The starting design here is a 114-residue nanobody, modelled against the sugar fermentation stimulation protein homolog from Candidatus Marinimicrobia (the sequence used may be only one domain of it). Both the structures and the outcomes below are computed, not measured, so real experiments could rank these variants differently. Binder positions are counted straight along the chain, not by an antibody numbering scheme.

Target sequence: MRIPGPLIPAEFILRPNRFLAKVRIDGKMVWAHVPDPGRLKELLIPGARVLVQAKNGEKRKTKFALVMVYKGEELVSINTLLPNRFVRFCLDNRQIPELANWTVIKPEFLVGHSRFDFLLGKGRQQMLLEVKSVTLVEDRIAKFPDAVTARGLRHIQHLSEMRQTGYATTVLFIVQRSDADRFQPHWSRDPAFAQALALAQTEGLQILVYSAQITPECMTLQNRLVVDLNSEEWLPV

Starting nanobody: DVQLQESGGGLVQAGGSLRLSCAASGSISSFDLMGWWRQAPGKEREFVARIDRDGFTALADSVKGRFTISIDSAENTLALQMNRLKPEDTAVYYCFAVRRSLYWGQGTQVTVSS

Predicted starting complex, target first:
Amino acid sequence: MRIPGPLIPAEFILRPNRFLAKVRIDGKMVWAHVPDPGRLKELLIPGARVLVQAKNGEKRKTKFALVMVYKGEELVSINTLLPNRFVRFCLDNRQIPELANWTVIKPEFLVGHSRFDFLLGKGRQQMLLEVKSVTLVEDRIAKFPDAVTARGLRHIQHLSEMRQTGYATTVLFIVQRSDADRFQPHWSRDPAFAQALALAQTEGLQILVYSAQITPECMTLQNRLVVDLNSEEWLPV
Amino acid sequence: DVQLQESGGGLVQAGGSLRLSCAASGSISSFDLMGWWRQAPGKEREFVARIDRDGFTALADSVKGRFTISIDSAENTLALQMNRLKPEDTAVYYCFAVRRSLYWGQGTQVTVSS
């Protein structure tokens, strides 16, 4: 999938809060919006090479969005709007083997006051699909969430409820970097989400995790990651 | 608070028909979807059929071609038409509805004799 450009090289200086970053573009200090609510402490280090996207609109407080970060040779996307577009592209092109026989009926499907990212169809069967962005990788393990996610918890619980009304249910994690081979929920950071995800799997939730290779111009589906729902320090209750 | 009341259950011979109804304490048009579960003795509750606000229906594979789900807006009721009944359709049938939460009724017994 092509990524809209042009993206502008910059240097990360500091992040005073989760919504804003100060960056240097051609020696000039500017403010950029940070779209990812995660802590991003392993990525946004002073002096990090970043890519920003110019934002149109005179109503915006910030004229740039910080969308990509280099970690060594690895390019990581932190644009949380990109995974939904990417999944739609992958679905339309049948690139996800587990979902290749499903078609998009409706994006942003509202039911029971939850908005799921996609309603899919396969003959008379229907599936609710929720997409989650993952950017945190530690020792080749992708972890979600990077910050406590009450909304993510509610979505997992509501998927389990809707399964009881005859929907198939899937959560798809898109790891916006290519340097992971496993996935774990972040037990120590958000035990409530991790417990809900593990319980939902036992109730029939499909959990898919795919990495993506990121360049400034393209996002490409890479490998399916191994899913490990076991707690290293805690037994599920 | 939503109250749902099922009716129309009973004893029927295999190959026969029954029509179940579900009355709601509020307007049926206020729900995102409504449907039916069933639970046979000693088994887990299973999905039977649903209808959403746009009129799209889904049925379990075990009842496709035999059961029809519909909404009667004039009567403010959900209906399940059950044709060519089999002994394995014997269960308590529950109406469910979704708005902010998932609601269900007390159930109605359907018994299909061989």

In the starting pose, the nanobody covers a patch built from a helix (Glu161, Met162, Gln164, Thr165), the loop after it (Gly166, Tyr167), and nearby strands and loops running from Phe109 to His113 and from Arg124 to Gln126. From CDR1, the binder's Asp32 packs on the target's Val111 and hydrogen-bonds to the backbone of Gly112, while Leu33 packs on Thr165 and Tyr167. From CDR2, Arg50 hydrogen-bonds to Gln126 and to the backbone of Thr165 and Gly166, and Asp54 forms a salt bridge with Lys106. From CDR3, Phe96 packs on Thr165, Val98 on Met162 and Arg100 on His113. The framework helps too: Trp37 and Arg45 engage Gln164, and Phe47 packs on Thr165 and Gly166.

The first trial is aspartate 32 to glutamine, in CDR1. Computed for this edit: tighter binding to the target, so it joins the parent sequence. Gln32 keeps what Asp32 had, the packing on Val111 and the hydrogen bond to the backbone of Gly112. Elsewhere, the salt bridge between the binder's Asp54 and the target's Lys106 disappears, yet the prediction still improves. A likely reason is that a neutral amide can make the same contacts without the cost of burying a full negative charge.

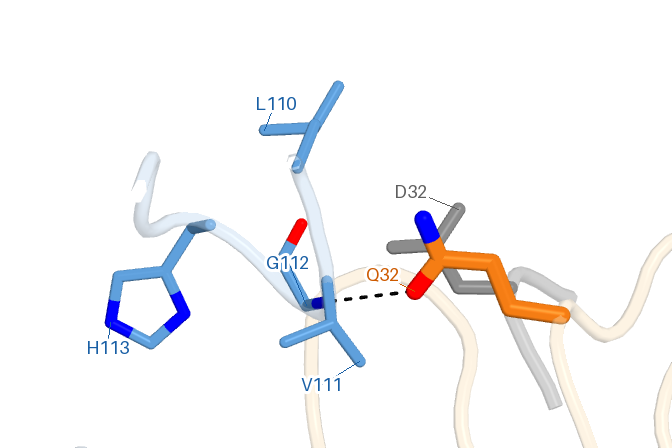
Aspartate 32 to glutamine, with the old side chain in gray, the new one in orange and the target's Leu110, Val111, Gly112 and His113 in blue. In every panel, a dashed line is a polar contact in that particular model; some don't hold up in repeat predictions, and the text doesn't count them.

Next comes leucine 33 to threonine, one position along in CDR1. Per the model, binding relative to the parent sequence moves sharply downward, and the edit is dropped. Leu33 packs on the target's Thr165 and Tyr167; Thr33 reaches neither and only grazes Val111. The neighbors suffer as well: the binder's Phe56 comes off Arg124, Leu102 comes off Glu161, and Lys64 ends up near Arg124, positive beside positive. The probable cause is that threonine is too small and too polar to replace leucine's greasy cover.

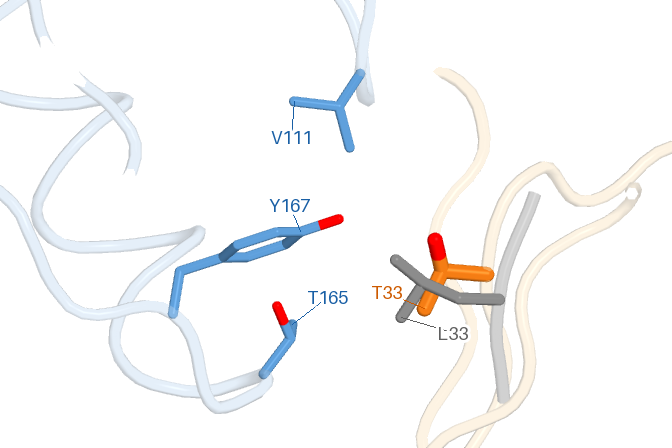
Leucine 33 to threonine, shown with the target's Val111, Thr165 and Tyr167.

Back at position 32, the third trial is glutamine 32 to serine. Binding to the target drops, per the model, by a clear margin, and the parent sequence keeps Gln32. Ser32 still packs on Val111 and still hydrogen-bonds to the backbone of Gly112, so the local contacts look unchanged. The differences lie nearby: Leu33 now also packs on Val111, Phe56 loses Arg124, and Lys64 presses against that same arginine despite the matching charge. Serine's shorter reach may be what lets the loops resettle, though that is only a guess.

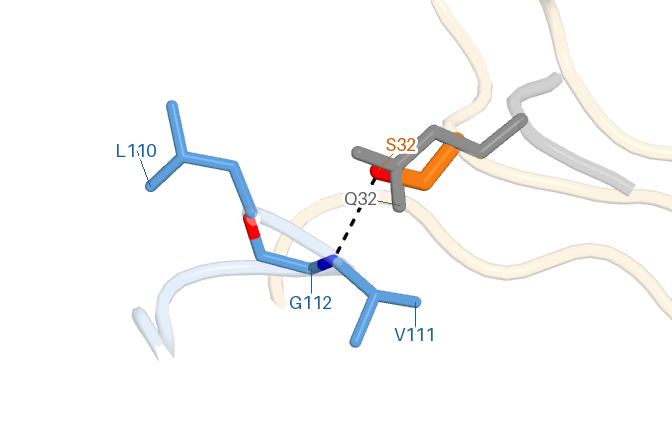
Glutamine 32 to serine, shown with the target's Leu110, Val111 and Gly112.

The fourth trial makes two edits in CDR2: arginine 50 to lysine and alanine 58 to leucine. Judged against the parent sequence, the double variant's predicted hold on the target is firmer, and both edits are carried forward. Lys50 keeps only the hydrogen bond to the backbone of Thr165, giving up Arg50's bonds to Gln126 and the backbone of Gly166 and its packing on Tyr167. Leu33 also lets go of Thr165. In return, Leu58 packs on Arg124 and Gly166, where Ala58 made only slight contact with Arg124. The larger hydrophobic side chain is a plausible source of the gain, but this trial alone can't separate the two edits.

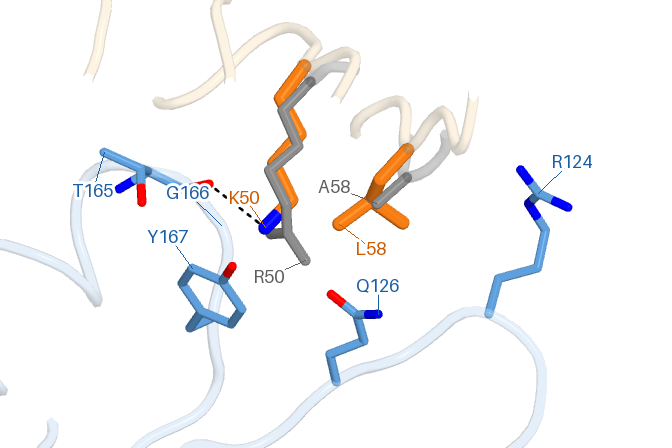
Arginine 50 to lysine with alanine 58 to leucine, shown with the target's Arg124, Gln126, Thr165, Gly166 and Tyr167.

Now CDR3: leucine 102 to isoleucine. Computed for this edit: far weaker binding to the target, so Leu102 stays. The contacts don't account for it. Leu102 packs on the target's Glu161 and Thr165, and Ile102 touches both and adds Met162. The two side chains have the same size and greasiness and differ only in where they branch, so shape may matter here, but the model doesn't show how.

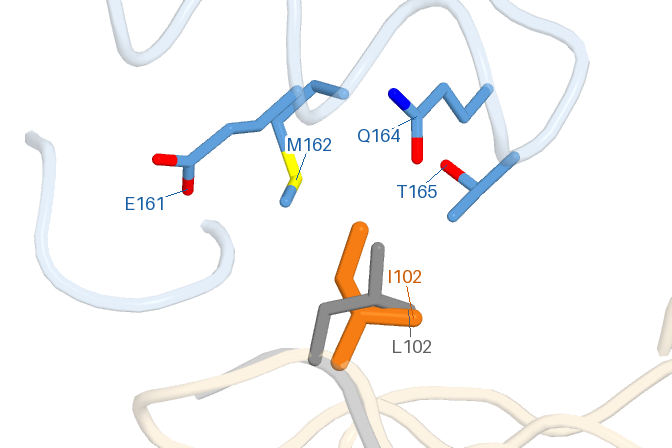
Leucine 102 to isoleucine, shown with the target's Glu161, Met162, Gln164 and Thr165.

The sixth trial pairs phenylalanine 96 to alanine with arginine 99 to glutamine, both in CDR3. Per the model, binding relative to the parent sequence falls a long way, and neither edit is kept. Phe96 packs on the target's Thr165, while Arg99 has only a light touch on Gly112. The variant's own placement is too uncertain to read new contacts from. Losing a whole aromatic ring is the more obvious injury, but with two edits made together the blame can't be assigned.

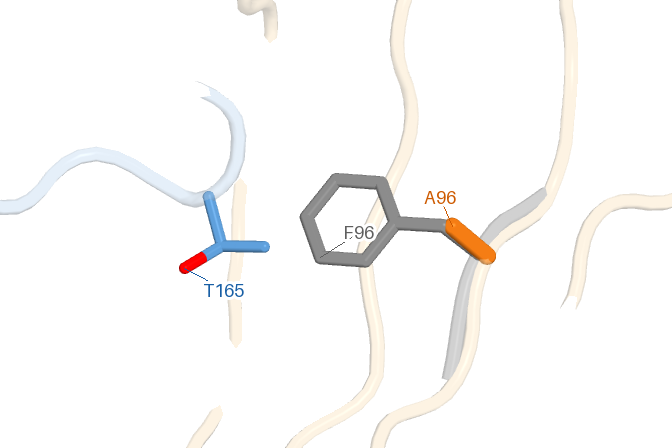
Phenylalanine 96 to alanine, laid onto the earlier design's pose, with the target's Thr165.

The seventh trial is lysine 50 to arginine, which restores the original residue while leaving Leu58 in place. Tried this way, binding to the target holds about steady, per the model, and the parent sequence keeps Lys50. Arg50 regains its hydrogen bond to Gln126 and its packing on Tyr167, and keeps the bond to the backbone of Thr165. Leu33 returns to Thr165, but Phe56 loses its packing on Gln126, which may offset some of that. This also clarifies the fourth trial: with Leu58 present, either basic residue does about equally well, so the predicted gain there most likely comes from Leu58.

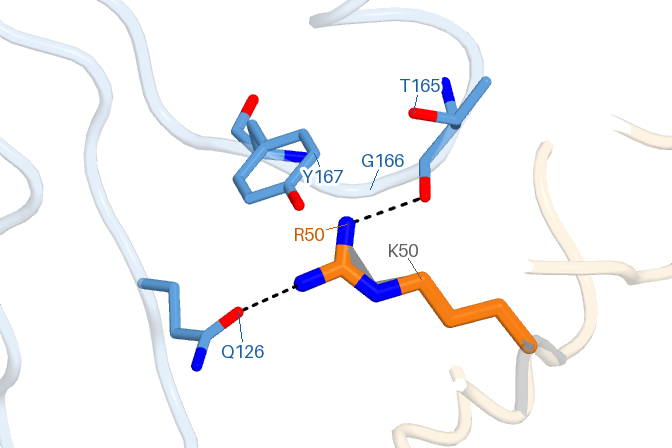
Lysine 50 to arginine, shown with the target's Gln126, Thr165, Gly166 and Tyr167.

Trial eight is phenylalanine 96 to tyrosine, which keeps the ring and adds a hydroxyl. Judged against the parent sequence, the variant's predicted hold on the target is much looser, and Phe96 stays. On paper the contacts look richer: Tyr96 still packs on Thr165 and gains a hydrogen bond to that residue's backbone. So the contact list doesn't explain the loss. One possibility is that the site is greasy enough for an added polar group to cost more than its new bond returns.

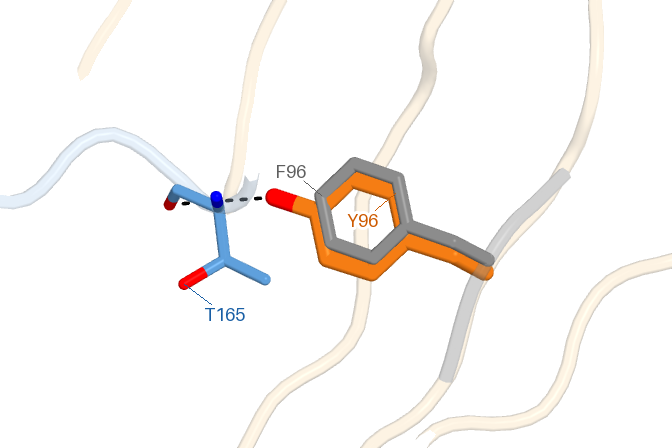
Phenylalanine 96 to tyrosine, shown with the target's Thr165.

The ninth trial repeats phenylalanine 96 to tyrosine and adds leucine 58 to phenylalanine. Computed for the pair: far weaker binding to the target, and the parent sequence is unchanged. Phe58 packs on Gln126 instead of Arg124 and Gly166, and the neighboring Phe56 loses both Arg124 and Gln126. Lys50 gains a hydrogen bond to Gln126, and Tyr96 behaves as it did alone. Two bulky rings side by side may compete for the same space, but Tyr96 is already harmful by itself in the model, so Phe58 can't be judged from this.

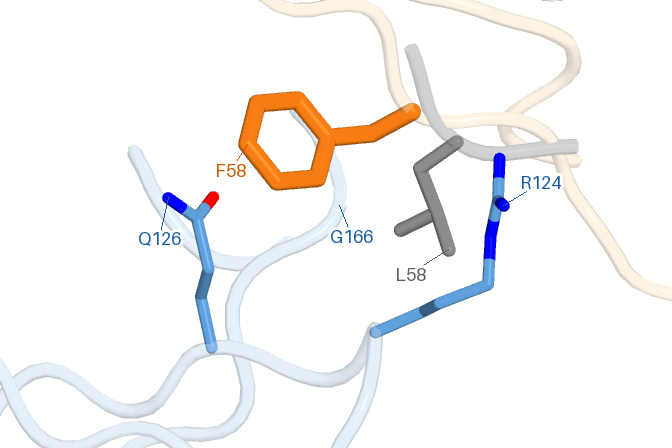
Leucine 58 to phenylalanine, shown with the target's Arg124, Gln126 and Gly166.

In the tenth trial, valine 98 to isoleucine joins leucine 102 to isoleucine. Per the model, binding relative to the parent sequence again moves far downward, and both edits are set aside. Ile98 packs on Met162 and Thr165, where Val98 makes only light contact with those two, Val111 and Gly112. Ile102 packs on Glu161 and Met162 but not Thr165. The backbone of Arg100 picks up a hydrogen bond to His113, while Leu33 loses Tyr167. Since Ile102 alone already gives a large predicted loss, the effect of Ile98 stays open.

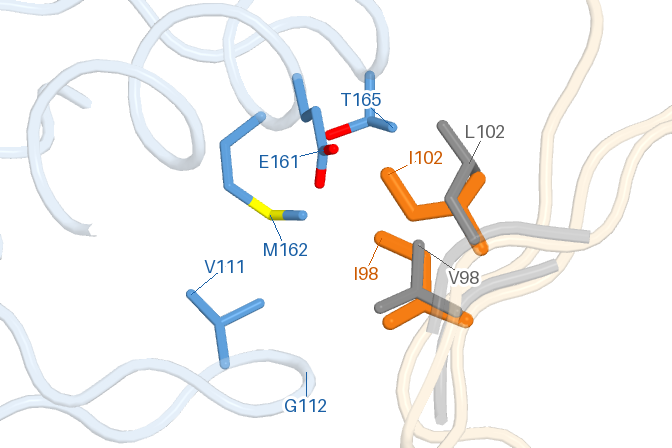
Valine 98 to isoleucine with leucine 102 to isoleucine, shown with the target's Val111, Gly112, Glu161, Met162 and Thr165.

The eleventh trial is phenylalanine 96 to leucine, a greasy side chain without the ring. Binding to the target drops steeply, per the model, and Phe96 remains. The variant's placement isn't trustworthy enough to list new contacts; what is at stake is the packing of Phe96 on Thr165. Leucine is hydrophobic but smaller and not aromatic, so the likely reading is that this spot needs the flat ring and not just grease.

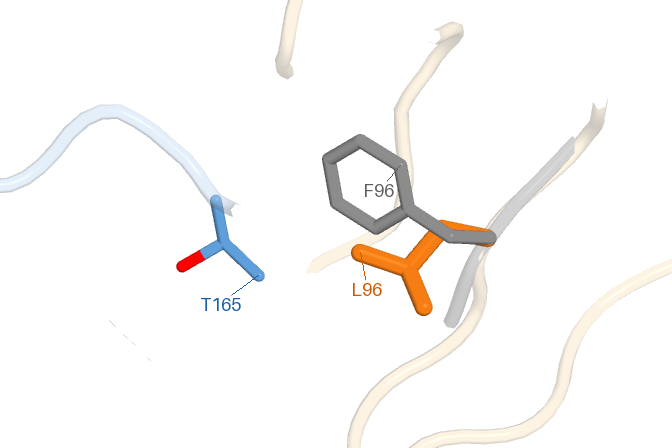
Phenylalanine 96 to leucine, laid onto the earlier design's pose, with the target's Thr165.

Trial twelve combines arginine 99 to glycine with leucine 102 to valine. Judged against the parent sequence, the double variant's predicted hold on the target is far looser, and it goes no further. Val102 still packs on Glu161 and Thr165, and Gly99 touches Gly112 as lightly as Arg99 did. There are even additions: the backbone of Arg100 hydrogen-bonds to His113, and the binder's Trp104 packs on Gln164. The contacts therefore don't explain the drop. Valine's smaller size and glycine's extra flexibility are both candidates, and the trial doesn't separate them.

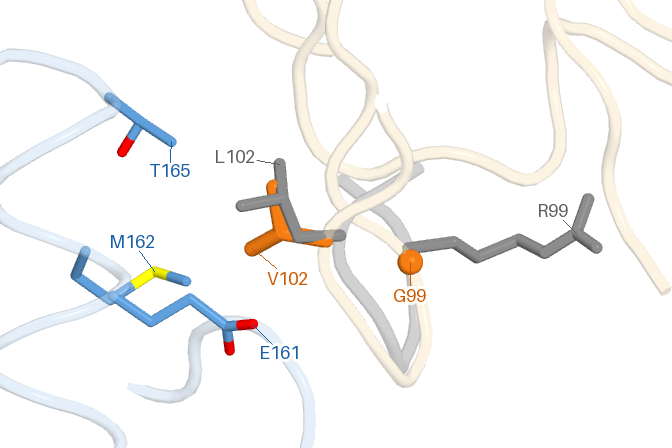
Leucine 102 to valine with arginine 99 to glycine, shown with the target's Glu161, Met162 and Thr165.

The thirteenth trial swaps two greasy CDR3 residues for polar amides: phenylalanine 96 to asparagine and leucine 102 to glutamine. Computed for this pair: far weaker binding to the target, so neither is adopted. In the parent sequence, Phe96 packs on Thr165, and Leu102 packs on Glu161 and Thr165. The model can't place either replacement reliably. Losing hydrophobic cover at two places is a reasonable explanation, with the share of each edit unknown.

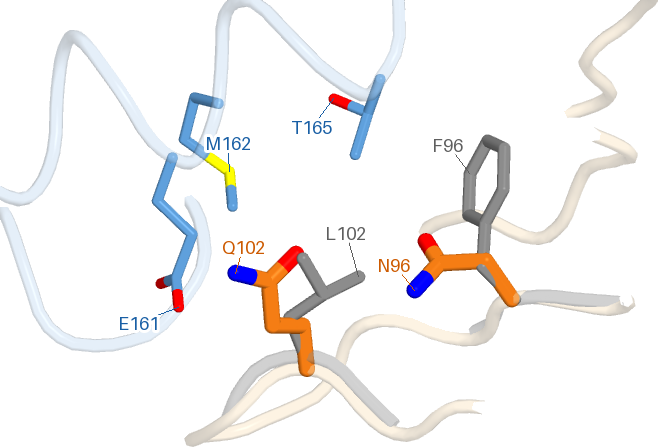
Leucine 102 to glutamine with phenylalanine 96 to asparagine, laid onto the earlier design's pose, with the target's Glu161, Met162 and Thr165.

Trial fourteen tests valine 98 to serine by itself. Per the model, binding relative to the parent sequence moves far downward, and Val98 is retained. That is striking for a residue whose contacts with Val111, Gly112, Met162 and Thr165 are all slight. Ser98 has no dependable placement to compare. Serine is close to valine in size but polar, so the inference is that this position wants a hydrophobic side chain.

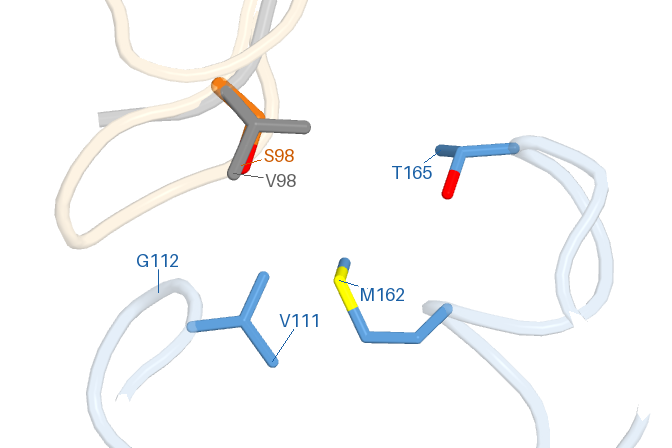
Valine 98 to serine, laid onto the earlier design's pose, with the target's Val111, Gly112, Met162 and Thr165.

The fifteenth trial joins leucine 33 to methionine with leucine 58 to histidine. Tried together, they make binding to the target drop heavily, per the model, and the parent sequence stands. Met33 still packs on Tyr167, as Leu33 does. His58, however, only skims Arg124, Gln125 and Gly166, and its neighbors let go: Phe56 loses Arg124 and Gln126, and Thr57 loses a hydrogen bond to Arg124. Swapping a greasy side chain for a more polar one at 58 fits that pattern, though Met33 can't be cleared of blame.

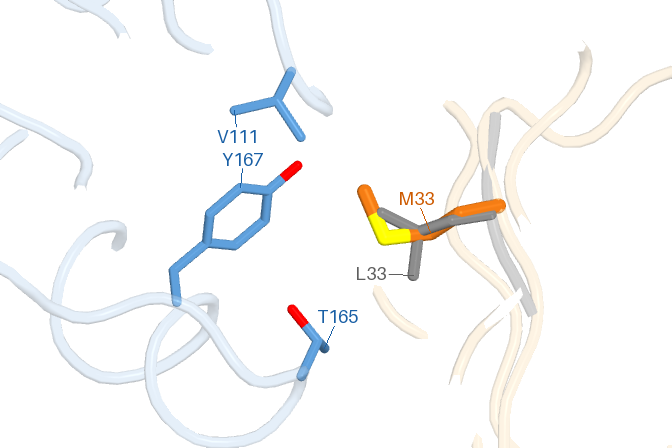
Leucine 33 to methionine, shown with the target's Val111, Thr165 and Tyr167.

The sixteenth trial returns to glutamine 32 to serine, now with Lys50 and Leu58 in the background. Judged against the parent sequence, the variant's predicted hold on the target is far looser, a bigger drop than the same edit gave earlier. Gln32 here hydrogen-bonds to the backbone of both Leu110 and Gly112 and packs on Val111. Ser32 keeps only faint contact with Val111 and Gly112, and Leu33 trades Tyr167 for Thr165. Serine is probably too short to hold what glutamine holds.

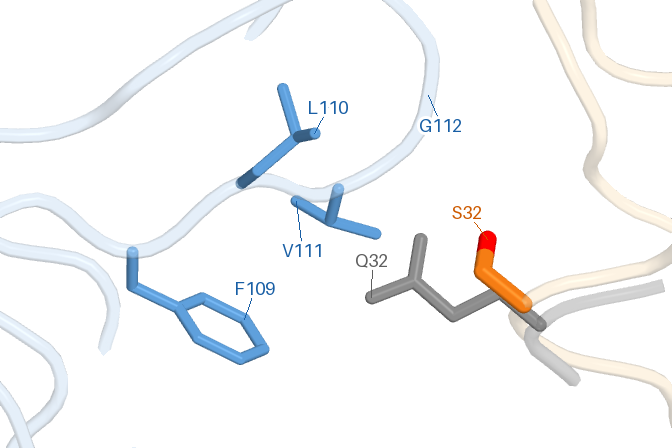
Glutamine 32 to serine in the later background, shown with the target's Phe109, Leu110, Val111 and Gly112.

The seventeenth trial is phenylalanine 56 to aspartate, in CDR2. Computed for this edit: far weaker binding to the target, and Phe56 stays. Phe56 packs on Arg124 and Gln126. An acid near an arginine might sound attractive, but the model finds no reliable position for Asp56. The likely loss is the broad aromatic cover over those two residues, which a small charged side chain can't supply.

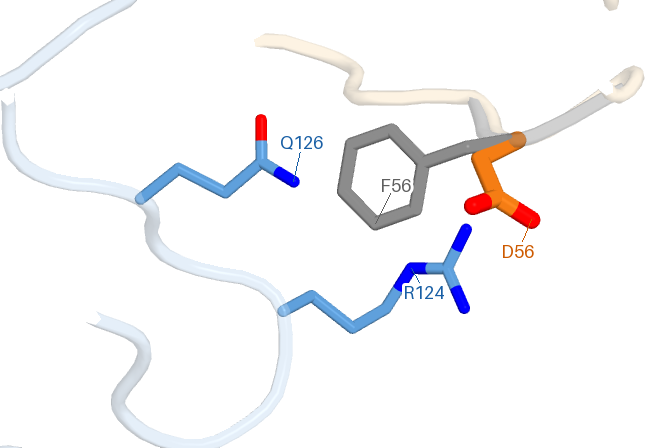
Phenylalanine 56 to aspartate, laid onto the earlier design's pose, with the target's Arg124 and Gln126.

That was the last trial. The best design overall is the one from the fourth, carrying Gln32, Lys50 and Leu58, and its predicted binding is far better than the starting design's. Its modelled interface is held with moderate confidence.

Final nanobody: DVQLQESGGGLVQAGGSLRLSCAASGSISSFQLMGWWRQAPGKEREFVAKIDRDGFTLLADSVKGRFTISIDSAENTLALQMNRLKPEDTAVYYCFAVRRSLYWGQGTQVTVSS

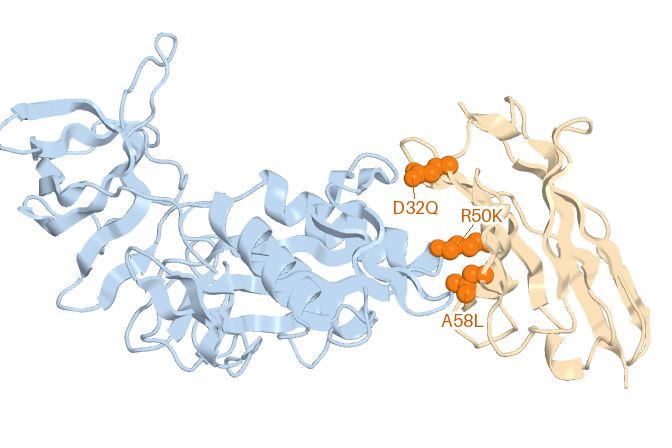
The whole final complex, with the target in pale blue, the binder in pale orange and the side chains that differ from the start as orange spheres.

So what does this target want from a binder, going by the predictions? At 32, they favor a neutral side chain long enough to reach the backbone of Leu110 and Gly112: glutamine beats both aspartate and serine. At 33, they favor leucine over small, polar threonine; methionine was tried only in company. At 50, lysine and arginine look interchangeable once Leu58 is present. At 58, leucine against Arg124 and Gly166 looks like a real gain over alanine, while phenylalanine and histidine appeared only alongside other edits. At 56, keep the aromatic ring over Arg124 and Gln126.

CDR3 tolerates the least. Position 96 wants phenylalanine itself, since tyrosine and leucine each fail alone in the model. Position 98 wants a hydrophobic side chain rather than serine, with isoleucine unresolved. Position 102 favors leucine, as even isoleucine is costly there; valine and glutamine were only tested in pairs. Arg99 was never tested alone, and Trp37 and Phe47, which pack on the helix and the loop after it, weren't varied at all.

As for what to avoid, the predictions speak against polar replacements in the greasy CDR3 contacts and against edits that pull Phe56 off Arg124. Be wary, too, of counting contacts: Tyr96 gains a hydrogen bond and Ile102 gains a packing partner, yet both are predicted to bind far more weakly.